Scientist: A phenylalanine on a short helix of our target, the Clostridiaceae flagellar assembly factor FliW, meets several side chains of this 73-residue minibinder.

The target sequence is MILQTKNFGEIEVEKSKFITFESGLLGFEEVKQYVFLSNPDQENPFHWMQAIEDPNLAFVITDPFLFKKDYEFEIPEKVMAELDIAKIEDVAVYCIAVVPENIRKMTINLRGPLVVNTERKIGKQIVLDGEAYDLKHYIFPDAKENNKG

The starting binder is QPFRSPEEREIIEAAARSARNGDFGRAAIEEDFARPGEGGPLAARREEIRERREELRRDRAERLRRALRRFRR

In silico complex, binder last:
């Protein structure tokens, strides 16, 4: 299938690689199908979550465990059932990244993780309550000190 | 509009900013990461990120089992 995209131009993707978020993402609930685009440089940990239905919509995502080693949360029982998760090996976790003009101030949102069943190609965004994790987790620790100064 | 918690509103704002900056964010990340040694902050962490990524891949199921409380024993 050929997709026209704002950020990547024309790309060819297989429908078998589409990931469906039945409830969508918060604020983007009407957009349900995405393809995950990896960086050609395999050492680059950032991916793009390109909407199938909207050429102009893509999110920057990454693996939160690369930047917060002790990251942990509970997947609610309802979400486990909705995602048909049978074993841990089928689970992937991503967080949306915000890339401002000064890349040293890049953040990831640890309170809204995306949980994907990679075998079923379905995902859901979870909202973590409480104050366990920052809404703006800076991946460069000295950025907080410089921002405050 | 439906009631949104403060947390949900911040998640929505982060997603909106990520989407708005998608084209810029791609270019910024790729340019920064491509310049080893003299590049920006991502390039400075290239080897660290590579080592962590390989570590996470090798032990991925075990790390997720520890991180996702429903799978703990």
């Amino acid at each position: 299938m050929i997709l026209q995209t704002k950020n990547f131009g024309e790309i060819e993707v297989e429908k078998s690689k589409f990931i469906t978020f039945e409830s969508g993402l918060l604020g983007f609930e009407e957009v349900k199908q995405y393809v995950f685009l990896s960086n050609p440089d395999q050492e680059n940990p950032f991916h793009w979550m390109q909407a199938i239905e909207d050429p102009n919509l893509a999110f920057v995502i990454t693996d939160p465990f690369l930047f917060k080693k002790d990251y942990e949360f509970e997947i609610p029982e309802k979400v486990m059932a909705e995602l048909d998760i049978a074993k841990i090996e089928d689970v992937a976790v991503y967080c949306i990244a915000v890339v401002p003009e000064n890349i040293r101030k890049m953040t990831i949102n640890l309170r809204g993780p995306l949980v994907v069943n990679t075998e079923r190609k379905i995902g859901k965004q979870i909202v973590l309550d409480g104050e366990a994790y920052d809404l703006k987790h800076y991946i460069f620790p000295d950025a907080k000190e410089n921002n405050k100064g | 509009q439906p009631f949104r918690s403060p947390e949900e509103r911040e998640i929505i704002e982060a997603a909106a900013r990520s989407a708005r900056n998608g084209d810029f964010g791609r270019a910024a990340i790729e340019e920064d990461f491509a310049r080893p040694g003299e590049g920006g902050p991502l390039a400075a962490r290239r080897e660290e990120i590579r080592e962590r990524r390989e570590e996470l891949r090798r032990d991925r199921a075990e790390r997720l089992r520890r991180a996702l409380r429903r799978f703990r024993r």

Colleague: That is the target's Phe65, which lies against binder helix 3. All structures and binding effects here are computed, and only experiments could confirm them. Each round mutates the baseline, meaning the best binder so far.

Scientist: True or false: p.Gly25Lys/p.Arg45Pro binds less well than the baseline.

Colleague: True, by prediction. The new Lys25 reaches target Val99 and Glu101. Pro45 still touches target Phe140 but loses arginine's hydrogen bond to the Ile139 backbone. Proline lacks a backbone NH and may disturb helix 3, though either mutation could be responsible.

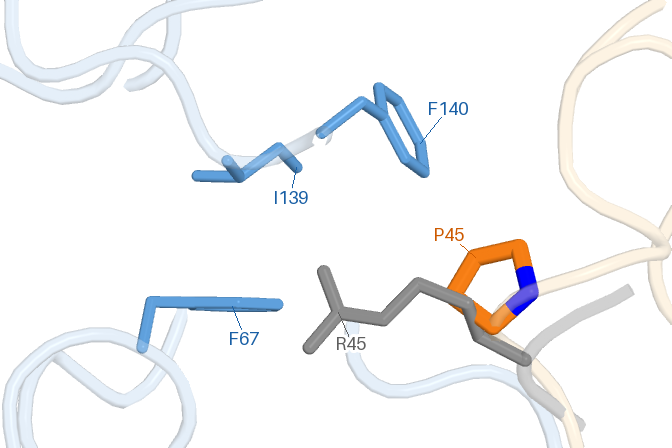
Binder p.Arg45Pro, old side chain gray and new orange, with target Phe67, Ile139 and Phe140 in blue. Only one of the repeated predictions is pictured each time, with dashes for its possible hydrogen bonds; the discussion ignores those that don't recur across predictions.

Scientist: Would you expect p.Ala16Ile/p.Ile29Arg to loosen the hold?

Colleague: Yes, the modelled hold loosens. Ile29 sat against target Phe46, Val99 and Met106, a greasy patch that probably suits a charge poorly. The mutant cannot be placed reliably, so its contacts are unknown.

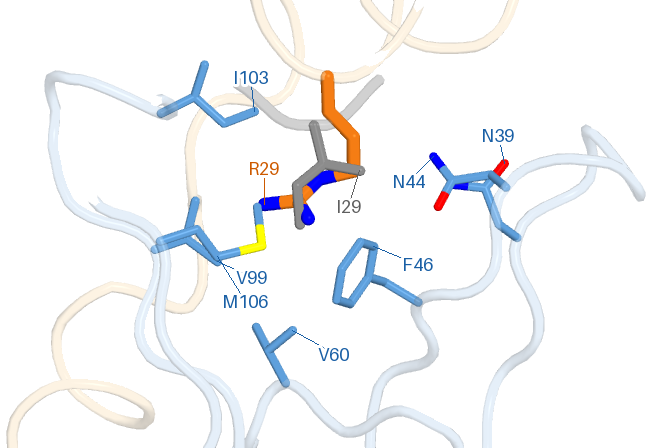
Binder p.Ile29Arg with target Phe46, Val99 and Met106.

Scientist: Should p.Leu42Trp/p.Arg45Val leave binding intact, or change it?

Colleague: Predicted binding stays about the same, so the baseline stands. Trp42 keeps leucine's target partners, Phe46, Ile103 and Phe140, and adds Met106 and Ile139. Val45 gives up the backbone hydrogen bond. Gain and loss may cancel.

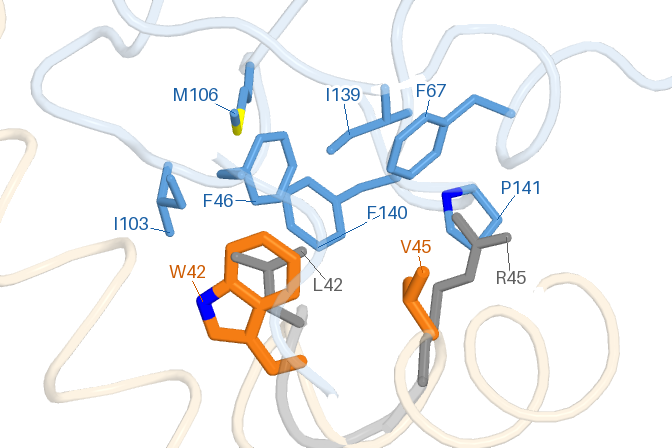
Binder p.Leu42Trp/p.Arg45Val with target Phe46, Ile103, Ile139 and Phe140.

Scientist: What's the verdict on p.Ser18Tyr/p.Gly22Leu?

Colleague: Indifferent, with no real computed change. Tyr18 trades serine's hydrogen bonds to the target backbone at Val60 and Ala97 for contact with Val98 and Pro100. Leu22 settles among target residues including Phe8 and Trp48, perhaps compensating.

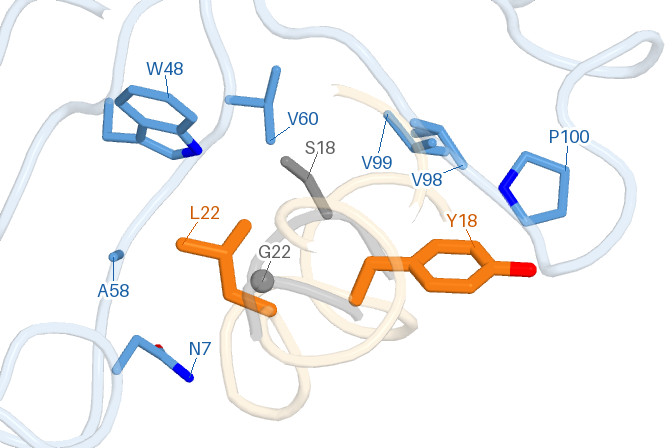
Binder p.Ser18Tyr/p.Gly22Leu with target Trp48, Val60, Val98 and Pro100.

Scientist: How does p.Ala15Glu/p.Arg53Met affect binding strength?

Colleague: Predicted strength increases, and this becomes the baseline. Position 15 leaves target Phe28 and Phe59 for Ile96, Val98 and a hydrogen bond to Asn109. Met53 loses a bond to the target's Gln42 backbone but spans Pro45 and Leu66, plausible partners for a flexible nonpolar chain. Neither mutation can take sole credit.

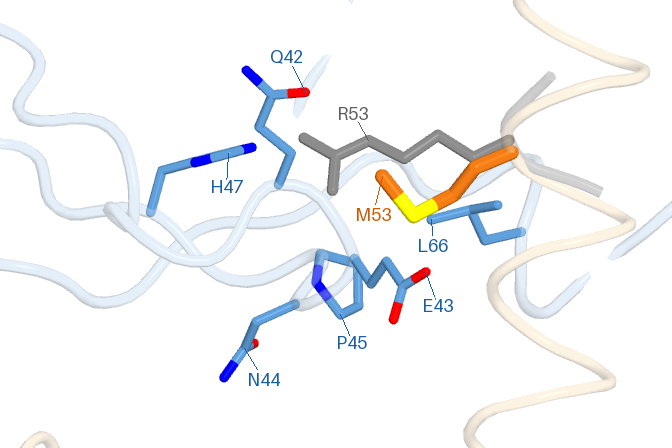
Binder p.Arg53Met with target Gln42, Pro45 and Leu66.

Scientist: Is p.Met53Arg/p.Ala61Glu harmful or helpful?

Colleague: Harmful, the prediction suggests. Arg53 bonds to the target backbone from Gln42 to Asn44 but leaves Leu66. Glu61 brings a negative charge beside target Glu89, so repulsion may contribute.

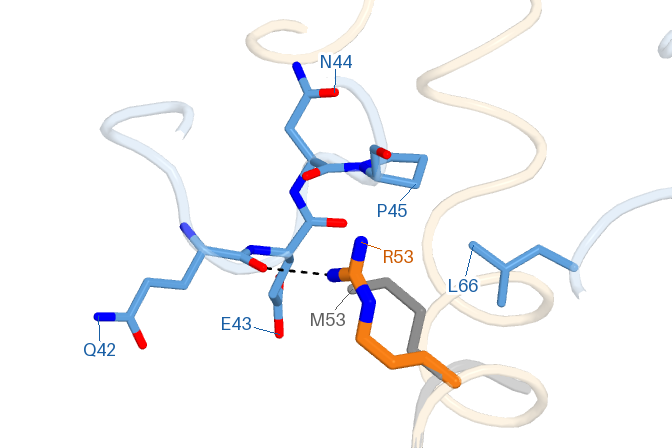
Binder p.Met53Arg with target Gln42, Glu43, Asn44 and Leu66.

Scientist: True or false: p.Glu15Trp/p.Ala19Ile weakens binding.

Colleague: True, it is expected to bind less well. Trp15 retains target Ile96 and Val98 without the Asn109 hydrogen bond. Ile19 retains target Phe59 but loses its backbone pairing with Ala58. The added bulk may unsettle helix 1.

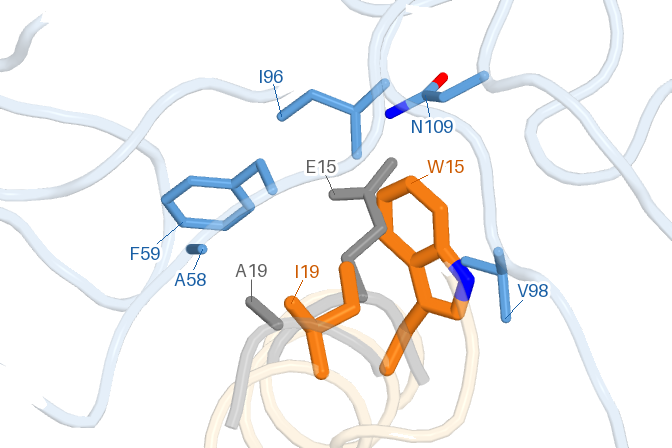
Binder p.Glu15Trp/p.Ala19Ile, the old binder overlaid on the new pose, with target Ala58, Phe59 and Asn109.

Scientist: Would p.Ile11Ser/p.Glu30Asp loosen the hold?

Colleague: Yes, in the model. Ser11 only grazes target Leu135, where isoleucine met both Leu135 and Lys136. Asp30 gains hydrogen bonds to target Asn39 and Asn44, while binder Glu15 switches from target Asn109 to Lys136. These mixed changes don't clearly explain the decline.

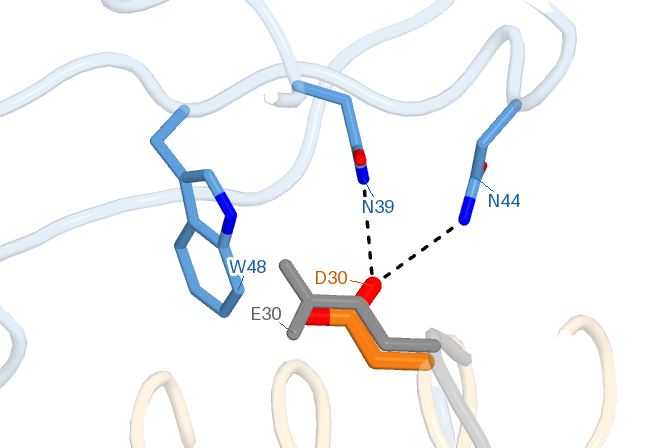
Binder p.Glu30Asp with target Asn39, Asn44 and Trp48.

Scientist: Should I expect p.Asp32Pro/p.Leu64Arg to change binding?

Colleague: Yes, predicted binding is far worse. Pro32 lets go of target Ile103, and Arg64 keeps target Ile88 but loses Phe65. A proline in helix 2 and a charge on a hydrophobic surface could both be costly.

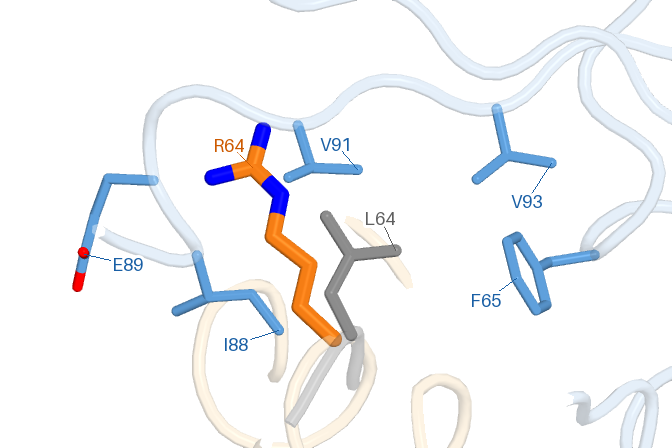
Binder p.Leu64Arg with target Phe65, Ile88 and Val93.

Scientist: And the verdict on p.Arg45Phe/p.Leu64Tyr?

Colleague: No real predicted change, so neither is kept. Phe45 swaps its backbone bond for target Phe67 and Pro141, retaining Phe140. Tyr64 holds target Phe65 and Ile88, spreads over Val91 to Val93, and hydrogen-bonds to Asp63 and the Val93 backbone. Rings seem tolerated, but extra contacts need not help.

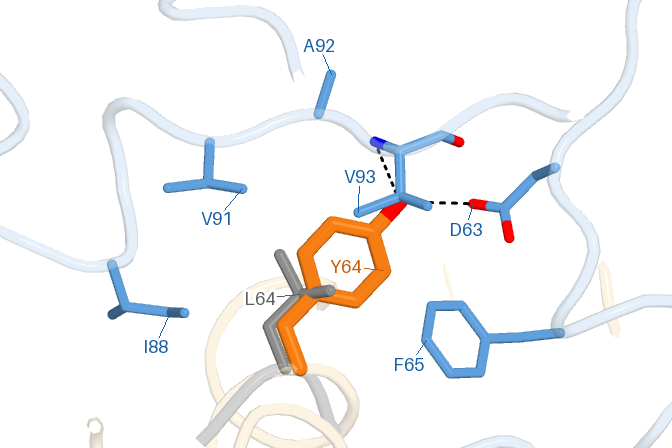
Binder p.Leu64Tyr with target Asp63, Phe65, Ile88 and Val93.

Scientist: What is the impact of p.Ile11Ala/p.Ile49Leu?

Colleague: Computed binding strengthens, and both join the baseline. Leu49 keeps target Pro45 and reaches Phe67, while Ala11 scarcely meets target Leu135. Binder Ile12 picks up that contact instead. Both new residues favor helices more than isoleucine does, which may also help.

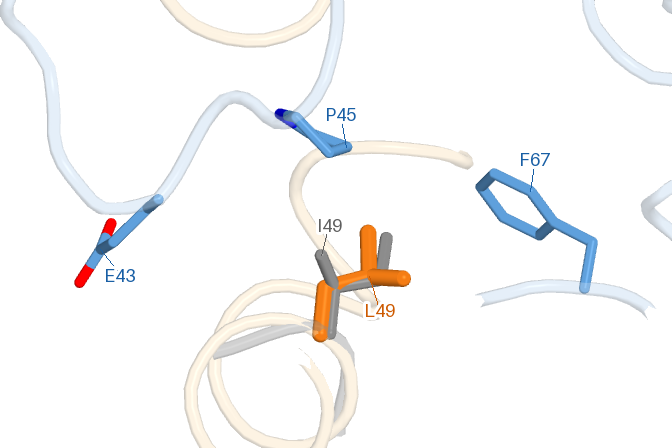
Binder p.Ile49Leu with target Glu43, Pro45 and Phe67.

Scientist: Does p.Leu56Phe/p.Arg63Ile help or harm?

Colleague: It is predicted to help, and both carry forward. Phe56 keeps target Phe65 and Leu66 and adds Asp63. The binder's Ile63 stays against target Phe65, giving up a salt bridge to target Asp63. Nonpolar cover here may be worth more than that charge pair.

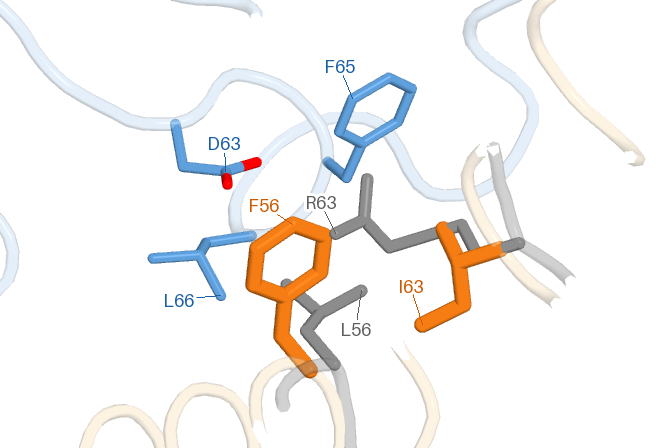
Binder p.Leu56Phe/p.Arg63Ile with target Asp63, Phe65 and Leu66.

Scientist: True or false: p.Met53Arg/p.Ala61Arg binds less well than the baseline.

Colleague: False; modelled binding is about equal, and the baseline stays. This time Arg53 keeps target Leu66, and Arg61 forms a salt bridge with target Glu89. Either could explain the contrast with the earlier Glu61 pairing, though the baseline differs too.

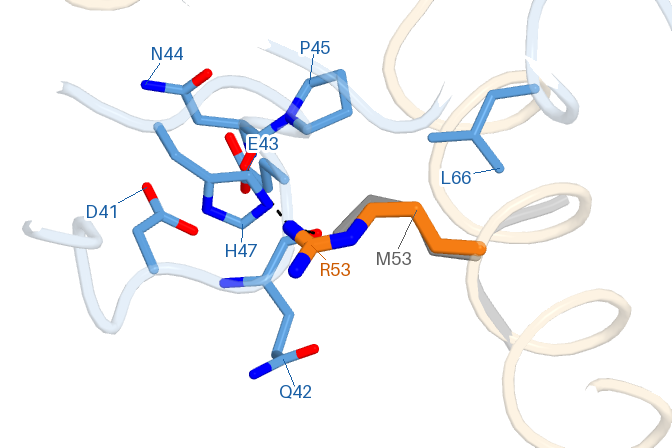
Binder p.Met53Arg with target Gln42, Pro45 and Leu66.

Scientist: Would you expect p.Gly25Ala/p.Phe33Trp to loosen the grip?

Colleague: No, the predicted grip is essentially unchanged, and neither is adopted. Ala25 rests against target Trp48 and Val99. Trp33 covers target Glu43, Asn44 and Pro45 as phenylalanine did, suggesting that either ring serves.

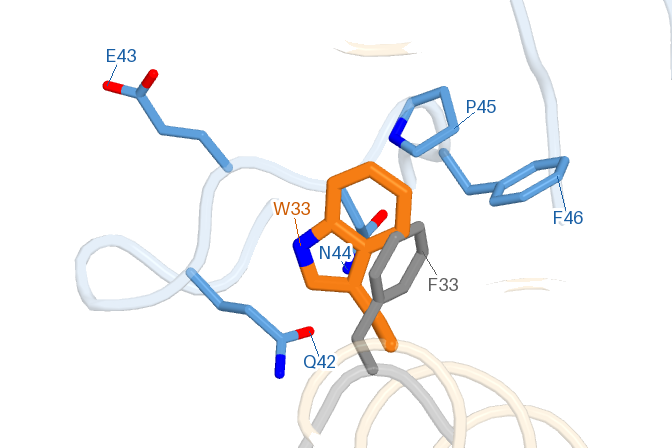
Binder p.Phe33Trp with target Glu43, Asn44 and Pro45.

Scientist: Does p.Arg26Thr/p.Ala67Ile leave binding intact, or change it?

Colleague: It makes computed binding much worse. Thr26 retains target Phe8 and Trp48, even hydrogen-bonding to the latter. Ile67 keeps its backbone bond with target Phe73 but moves from Phe65 and Glu72 to Tyr71, perhaps too bulky for alanine's place. Binder Arg20 and Gly22 also lose their backbone bonds to target Ala58.

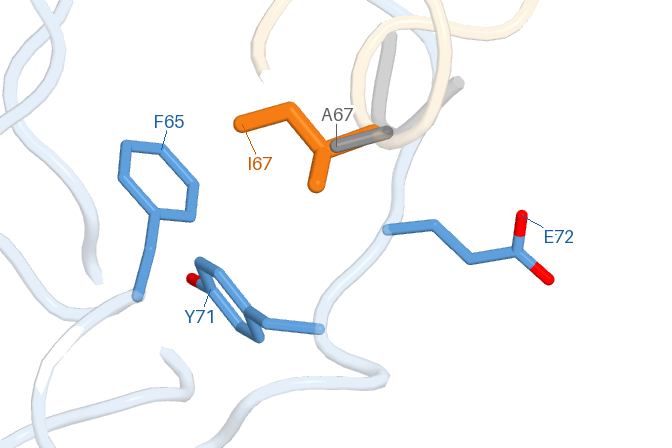
Binder p.Ala67Ile with target Phe65, Tyr71 and Glu72.

Scientist: What's the verdict on p.Arg20Trp/p.Arg26Leu?

Colleague: Unfavorable: weaker predicted binding. Trp20 adds target Phe59 and a bond to the Asn56 backbone, and Leu26 still meets target Phe8 and Trp48. But binder positions 20 and 22 again lose their pairing with target Ala58, a possible cause.

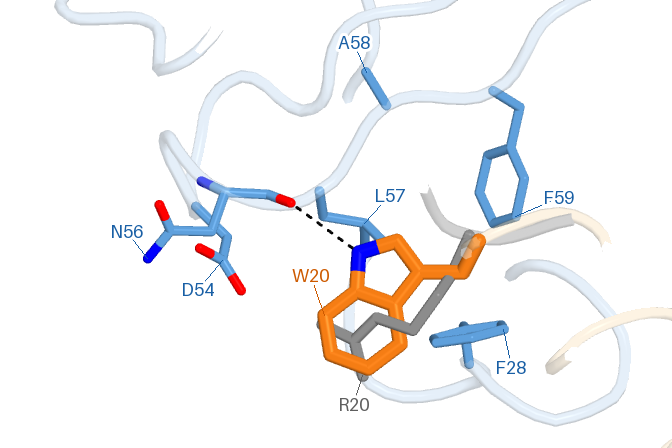
Binder p.Arg20Trp with target Phe28, Asn56, Ala58 and Phe59.

Scientist: Is p.Gly25Ala/p.Phe33Met harmful or helpful?

Colleague: Harmful, by prediction. Ala25 touches target Val99, and Met33 keeps target Glu43 and Asn44 but misses Pro45. Ala25 was tolerated alongside Trp33 on this same baseline, which points to methionine. A flat ring probably fits against that proline better.

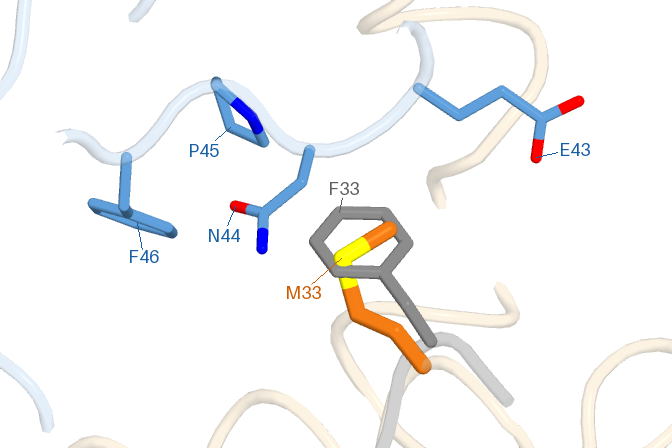
Binder p.Phe33Met with target Glu43, Asn44 and Pro45.

Scientist: Which design is best overall?

Colleague: The one carrying p.Ile11Ala/p.Ala15Glu/p.Ile49Leu/p.Arg53Met/p.Leu56Phe/p.Arg63Ile. It is predicted to bind far better than the start, with a confidently modelled interface.

Its sequence is QPFRSPEEREAIEAEARSARNGDFGRAAIEEDFARPGEGGPLAARREELRERMEEFRRDRAEILRRALRRFRR

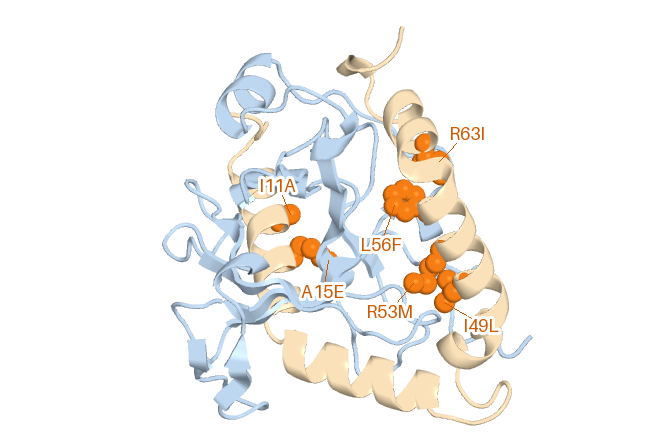
The whole final complex, target pale blue and binder pale orange, with side chains that differ from the start as orange spheres.

Scientist: So what does FliW want from a binder?

Colleague: The predictions favor a nonpolar face on binder helix 3. Leu49 and Met53 cover the target's Pro45, Leu66 and Phe67, while binder Phe56, Ile63, Leu64 and a small Ala67 surround target Phe65. They also favor a ring at binder position 33 and hydrophobic residues at 29 and 42, against target Phe46.

Polar contacts complete the modelled fit. Binder Glu15 ends up paired with target Lys136, and the binder backbone bonds to target Ala58 through positions 20 and 22, and to target Phe73 through 67 and 69.

Because mutations came in pairs, the cautions are inferences. In the binder, the predictions argue against helical prolines at 32 and 45, arginine at 29 or 64, an acid at 61, methionine at 33, added bulk at 15, 19 or 67, and replacing Arg26.